Editing a helical minibinder against thioredoxin-dependent peroxiredoxin

The starting design was a minibinder of 76 residues that laid three helices against a largely loop-built surface of its target, thioredoxin-dependent peroxiredoxin.

Starting design: NKYEERIAKKLRERIKNEKQYRFYKRLFELEKRRLLRMMRRAAREGDYELFEDIFEYFKEFMRYFGLLEEVYEELQ

Target: MAVDSWRLVTKGSVPPNFTLKDQNGRPVSLNKFKGKPVVVYFYPADETPGCTKQACAFRDSYEKFKKAGAEVLGISGDDTASHKAFAQKYRLPFTLLSDEGNRVRKEWGVPGDLFGTLPGRQTYVLDKNGVVQYIYNNQFQPEKHIGETLKILQGL

Backbone model:
Amino acid sequence: MAVDSWRLVTKGSVPPNFTLKDQNGRPVSLNKFKGKPVVVYFYPADETPGCTKQACAFRDSYEKFKKAGAEVLGISGDDTASHKAFAQKYRLPFTLLSDEGNRVRKEWGVPGDLFGTLPGRQTYVLDKNGVVQYIYNNQFQPEKHIGETLKILQGL
Amino acid sequence: NKYEERIAKKLRERIKNEKQYRFYKRLFELEKRRLLRMMRRAAREGDYELFEDIFEYFKEFMRYFGLLEEVYEELQ
Repeated sequence: MAVDSWRLVTKGSVPPNFTLKDQNGRPVSLNKFKGKPVVVYFYPADETPGCTKQACAFRDSYEKFKKAGAEVLGISGDDTASHKAFAQKYRLPFTLLSDEGNRVRKEWGVPGDLFGTLPGRQTYVLDKNGVVQYIYNNQFQPEKHIGETLKILQGL
Repeated sequence: NKYEERIAKKLRERIKNEKQYRFYKRLFELEKRRLLRMMRRAAREGDYELFEDIFEYFKEFMRYFGLLEEVYEELQ
């Protein structure tokens, strides 16, 4: 069951658990957040213009996510030092997780660009039971991920 | 930068000869055309925010297209 689910995480499923290091080197497990909604967003790389715009949009709306009781987790293949620098430079208040080798991204079936040559961008909203309630993909307007996820969180 | 290094590493793993290079070059050319079409559509529809966002991605993509060429030059 769990092995088959890593090929594609879909609405209504419970994603495989992961444990990844945050920007301070501390381990963070997805299952730790049972009991609250979680926004998990996969992004291509730290400090690219699109990823910076997306991260800053999540930062600027972070109080709204907190009011919804939601955790925000950003995931890329960058190492913890890169994430720490990215978070410090742009004053990001949420957790950035290091998926070196893109293992979790692949397990969740996050679409890539150019036949997997480039990592893709996709956002998941999980409810308090860890069930995927919404999947959003918008390659070019990363800031729209914030508005769409907030709408979903407000209806949970 | 480190992200470009990771992309270049992946391209080197995938491209060992001219046939593989031509395959990936064709894919990059197709993506370039798709992005240009989408920018033209956004402009025609007056969606300047979408146009600018696609254009920012297009600039990054063209950098990665350049990496493809650099990887192939290294093999020769």

Every structure here was computed, and every verdict on binding came from a prediction rather than a measurement.

The binder's first helix ran from target Asp78 and Asp79 to Thr117. Its second covered the target's hydrophobic Leu114, Phe115 and Phe140, while its third met Phe140 and the charged pair Lys53 and Glu143. Each candidate was made from the best design so far, called the template.

The first candidate, E56D, ranked level with the starting design. Binder Glu56, on the third helix, had only grazed target Pro49, and the shorter aspartate made no lasting contact, so there was probably little to lose. The template stayed as it was.

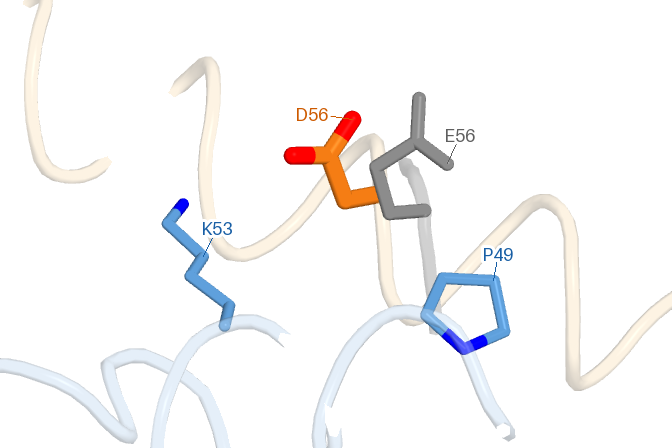
E56D near target Pro49 and Lys53, with the old side chain gray, the new one orange and target residues blue. Throughout, dashed lines are the polar contacts of just the one model drawn; the text goes by what most predictions agree on, which may be fewer bonds.

I54F brought no predicted change and was not kept. Isoleucine and phenylalanine both rested against target Phe140, suggesting that this third-helix position accepted either hydrophobic shape.

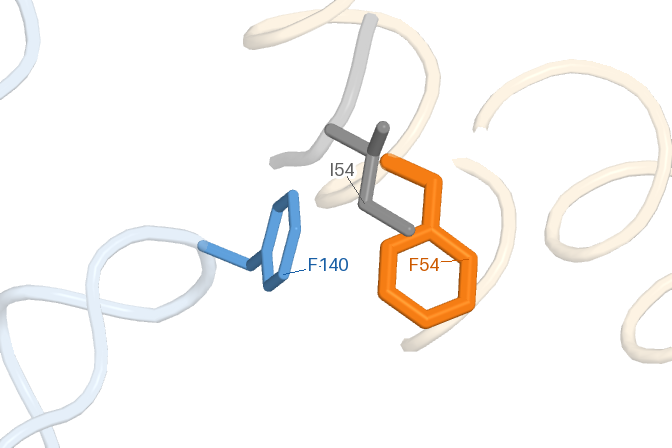
I54F beside target Phe140.

D53N and Y64F together produced a large predicted gain. Binder Asp53 had formed a salt bridge with target Lys53 but sat near the like-charged Glu143. Asparagine hydrogen-bonded to both Lys53 and the backbone of target Phe140, plausibly keeping a polar anchor while relieving repulsion. Binder residue 64 touched target Leu118 with or without its hydroxyl. Neither edit was tested alone, so the credit belonged to the pair, and both entered the template.

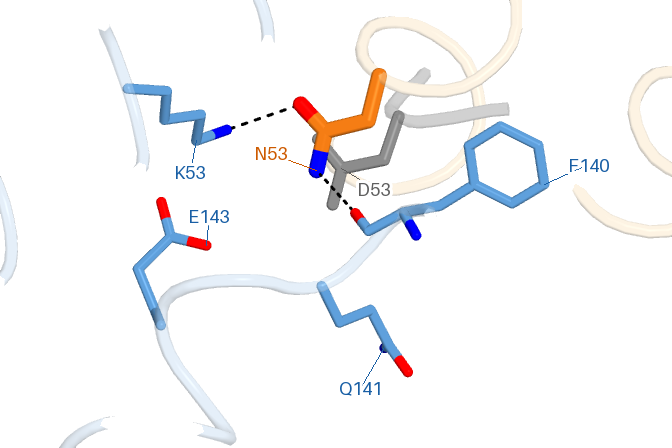
D53N among target Lys53, Phe140, Gln141 and Glu143.

With F23I, the ranking held steady, and so did the template. Binder residue 23, on the second helix, lost its hold on target Phe115, but binder Leu27 shifted onto that ring and may have compensated.

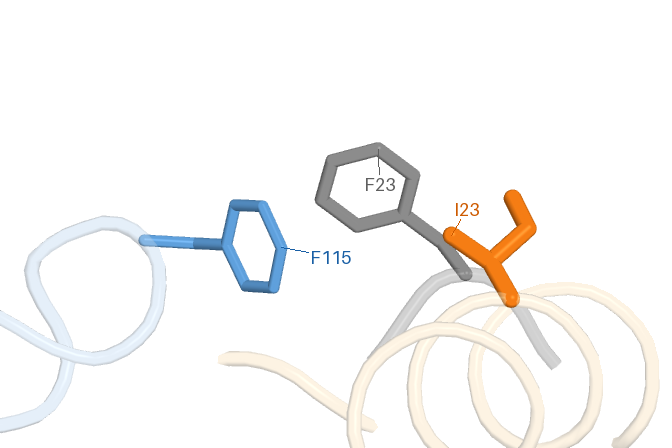
F23I beside target Phe115.

E60Y was expected to be a weaker binder and was dropped. The binder's glutamate had lain against target Thr48, and tyrosine reached Pro49 as well. Elsewhere, however, binder Leu11 and Phe23 parted from target Thr117 and Phe115, so the added ring may have disturbed the wider fit.

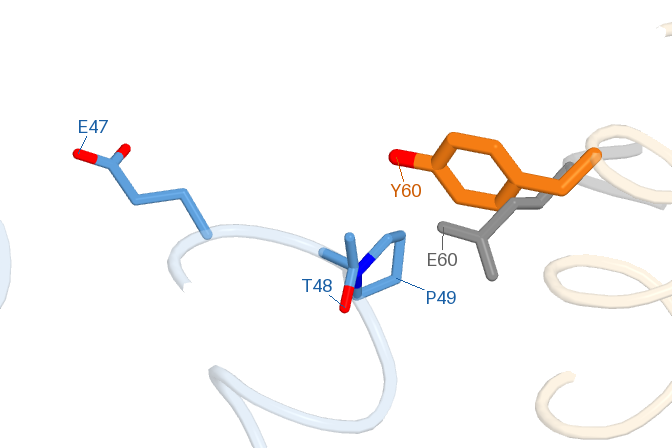
E60Y near target Glu47, Thr48 and Pro49.

Y57W ranked lower and was set aside. Where binder Tyr57 had contacted target Phe140, tryptophan also reached Leu118 and Gln139. Meanwhile the first helix traded contacts, losing some with target Gly116, Thr117 and Pro119. The bulkier ring perhaps changed how the binder sat.

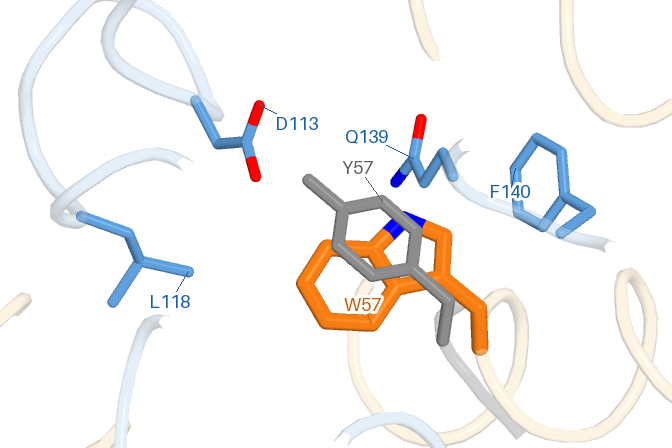
Y57W among target Asp113, Leu118, Gln139 and Phe140.

N53I was predicted to destabilize the complex severely, and the template kept its asparagine. The candidate could not be placed reliably on the target, so its contacts were unknown. An isoleucine side chain cannot supply the hydrogen bonds to target Lys53 and the Phe140 backbone, which was a likely cause.

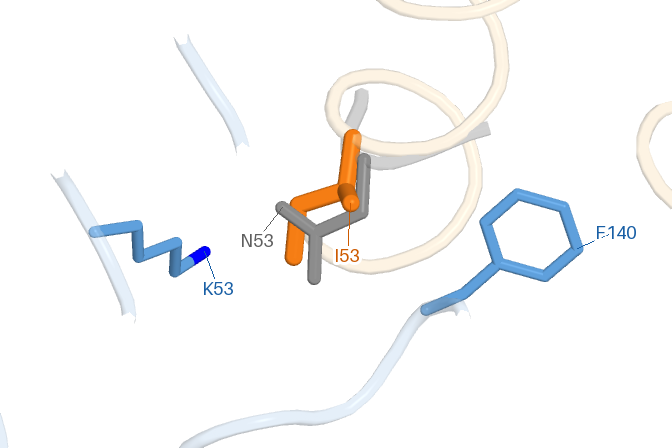
N53I laid onto the template's pose, near target Lys53 and Phe140.

The modelled interface improved with E31Y, which was carried forward. On the second helix, binder Glu31 had simply leaned on target Leu114. Tyrosine lay against Asp113, Leu114 and Leu118 and hydrogen-bonded to Asp113, which also gained a salt bridge from binder Arg34. A neutral ring with a polar tip apparently suited this partly hydrophobic, partly acidic loop.

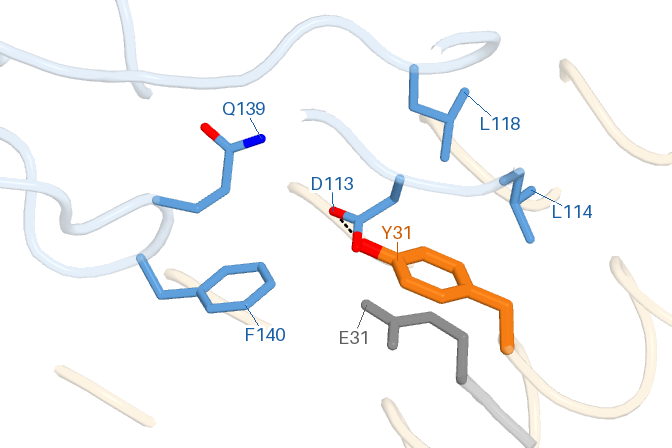
E31Y among target Asp113, Leu114, Leu118, Gln139 and Phe140.

Y31M gave a large predicted loss and was discarded. No trustworthy arrangement of the complex emerged. Methionine is hydrophobic but has neither the ring that had covered the target's leucines nor the hydroxyl that had bonded to its Asp113, so hydrophobicity alone seemed insufficient.

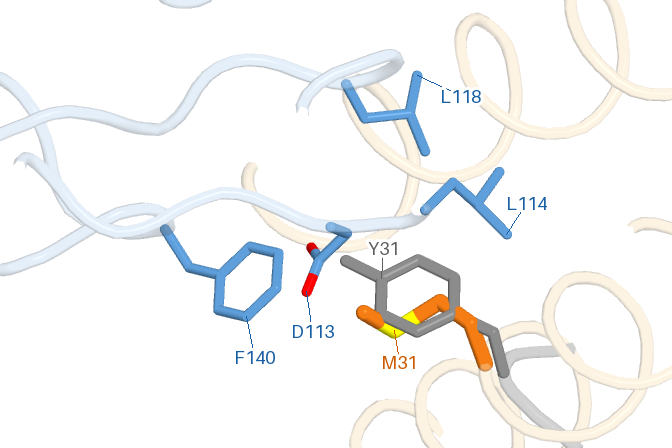
Y31M near target Asp113, Leu114, Leu118 and Phe140.

Y3W ranked far lower, leaving the template unchanged. On the first helix, tryptophan kept the tyrosine's contacts with target Ala45, Thr48 and Pro119 and added Pro44, while binder Tyr57 lost touch with target Gln139. These modest differences did not explain so large a drop.

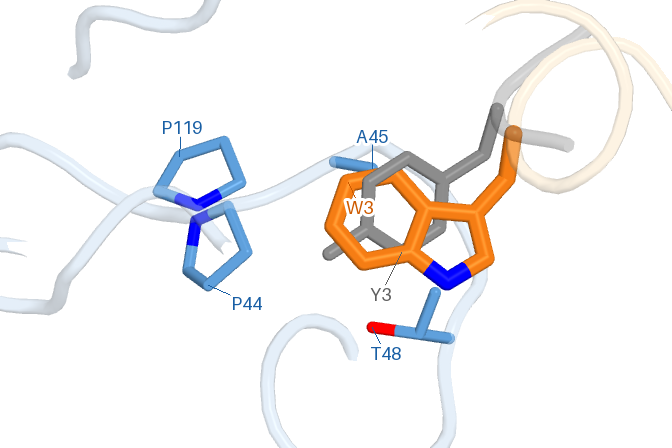
Y3W among target Pro44, Ala45, Thr48 and Pro119.

Combining L50K with F64L made no appreciable difference to the prediction, and neither was kept. Binder Lys50 retained the leucine's contact with target Gln141 but not Phe140, and binder Leu64 only brushed target Leu118. New hydrogen bonds, from binder Lys10 to the target's Thr117 backbone and from binder Asn53 to target Glu143, may have offset the lost packing.

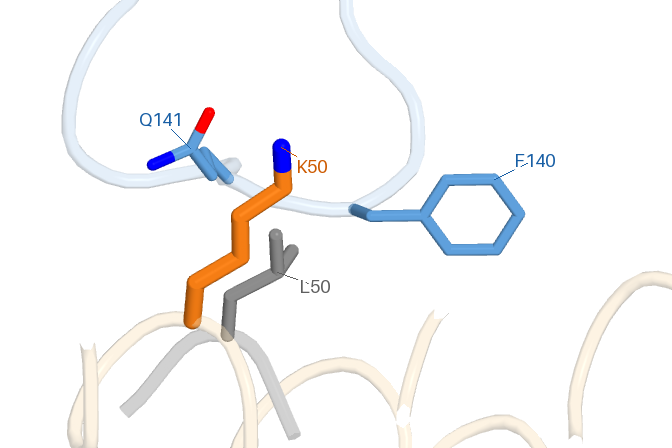
L50K beside target Phe140 and Gln141.

E49Y was expected to be a much weaker binder and was rejected. In the template, binder Glu49 sat near the like-charged target Glu143 but also formed a salt bridge with target Lys53. Losing that attraction may have outweighed any relief from repulsion, though the candidate's placement was too uncertain to tell.

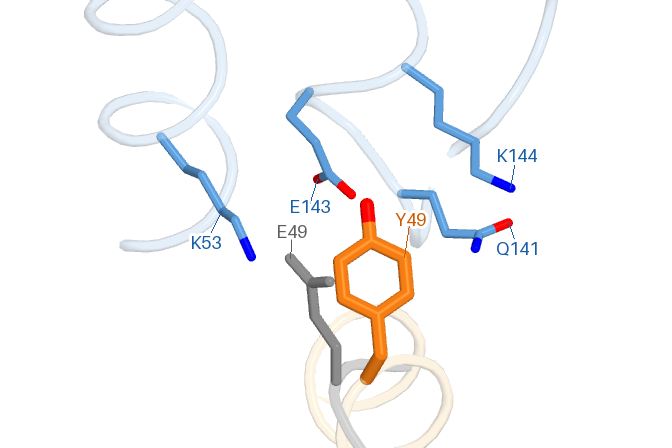
E49Y laid onto the template's pose, near target Lys53, Gln141, Glu143 and Lys144.

L27G was predicted to stabilize the complex and joined the template. Binder Leu27 had pressed against target Phe115, whereas glycine scarcely reached the loop. Instead, binder Tyr24 met Phe115 and binder Phe61 met target Leu114. The benefit may have been indirect, since glycine itself offers little packing surface.

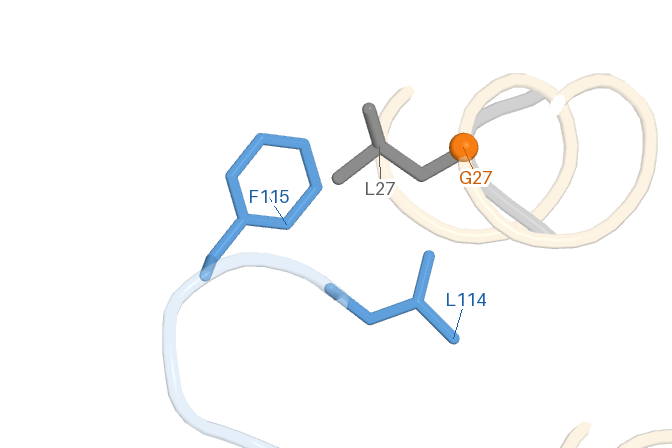
L27G beside target Leu114 and Phe115.

With L50M and I54K, the modelled interface deteriorated sharply, and both were dropped. Binder Met50 kept the contact with target Gln141 but lost Phe140, while Lys54 replaced isoleucine against that ring. Binder Asn53 also lost its bond to the Phe140 backbone. A charge on this hydrophobic patch was a plausible cause, but the two edits were not separated.

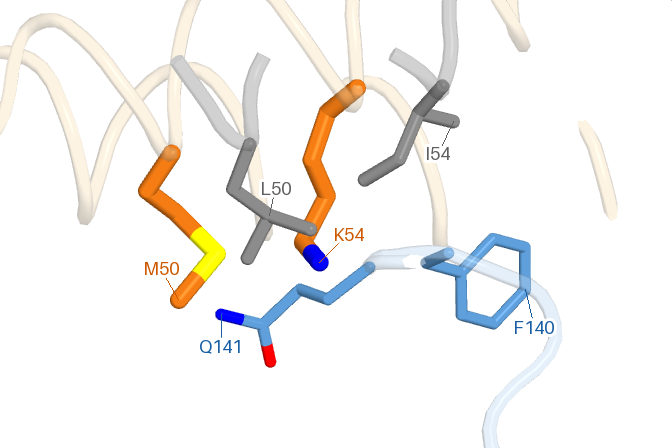
L50M and I54K beside target Phe140 and Gln141.

G27R ranked on a par with the template, so glycine stayed. Arginine restored direct contact with target Phe115, while the contacts gained by binder Tyr24 and Phe61 disappeared. Because a long side chain did as well as none, making room could not by itself explain glycine's advantage over leucine.

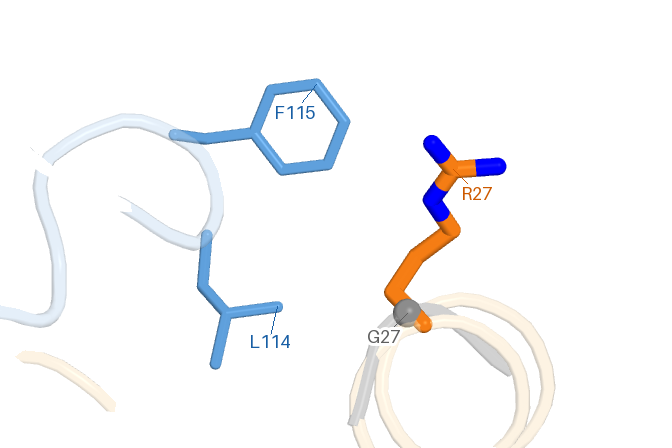
G27R beside target Leu114 and Phe115.

N53W led to a steep predicted loss and was not adopted. Tryptophan spread over target Gly50, Lys53, Phe140 and Pro142 but gave up the asparagine's hydrogen bonds. Together with the isoleucine result, this suggested that polar pairing mattered more here than covered surface.

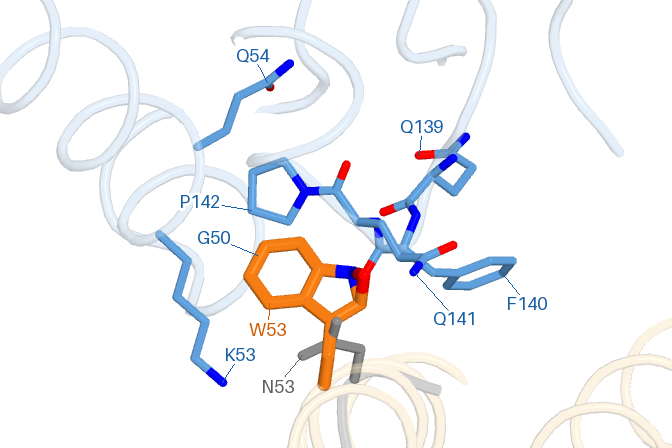
N53W among target Gly50, Lys53, Phe140, Pro142 and their neighbours.

The candidate carrying Y31S and L50Y ranked far lower and was discarded. Binder Ser31 hardly reached target Asp113 and Leu114 and lacked the tyrosine's hydrogen bond, whereas binder Tyr50 still touched target Phe140 and Gln141. The contacts pointed toward position 31, although the paired edits left the blame unsettled.

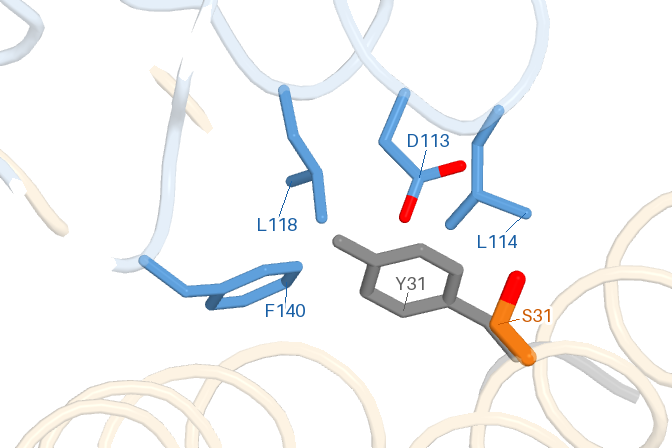
Y31S near target Asp113, Leu114, Leu118 and Phe140.

The best design overall carried L27G, E31Y, D53N and Y64F. It ranked far higher than the start, and its interface was predicted with confidence.

Final design: NKYEERIAKKLRERIKNEKQYRFYKRGFELYKRRLLRMMRRAAREGDYELFENIFEYFKEFMRFFGLLEEVYEELQ

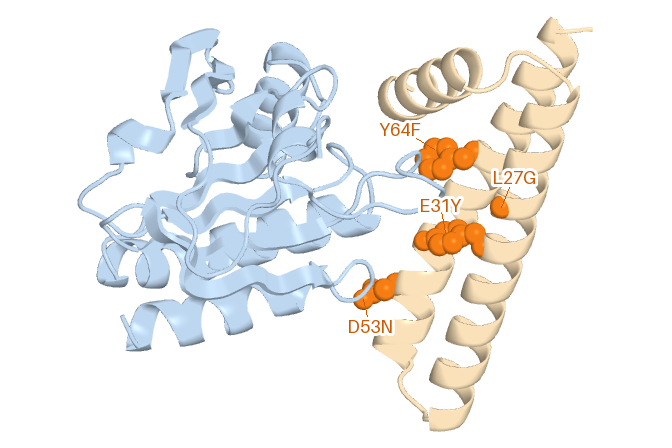
The whole final complex, with the target pale blue, the binder pale orange and side chains that differ from the start as orange spheres.

Against this target, the predictions favored hydrophobic packing framed by well-matched polar groups. Binder position 53 did best with a compact, neutral asparagine bonding to target Lys53 and the Phe140 backbone, and position 31 with a tyrosine spanning target Asp113, Leu114 and Leu118. They also favored keeping binder Glu49 near target Lys53, tyrosines at positions 3 and 57, and a hydrophobic residue at 54 against target Phe140. Binder positions 23 and 56 tolerated the edits tried, and 27 preferred glycine or arginine to leucine.

The predictions argued against tryptophan at binder positions 3, 53 and 57, tyrosine at 49 and 60, and removing the hydrogen bonds at 31 or 53. Less certainly, they disfavored lysine at 54. Larger side chains often touched more of the target and still ranked lower, so added contact alone was a poor guide.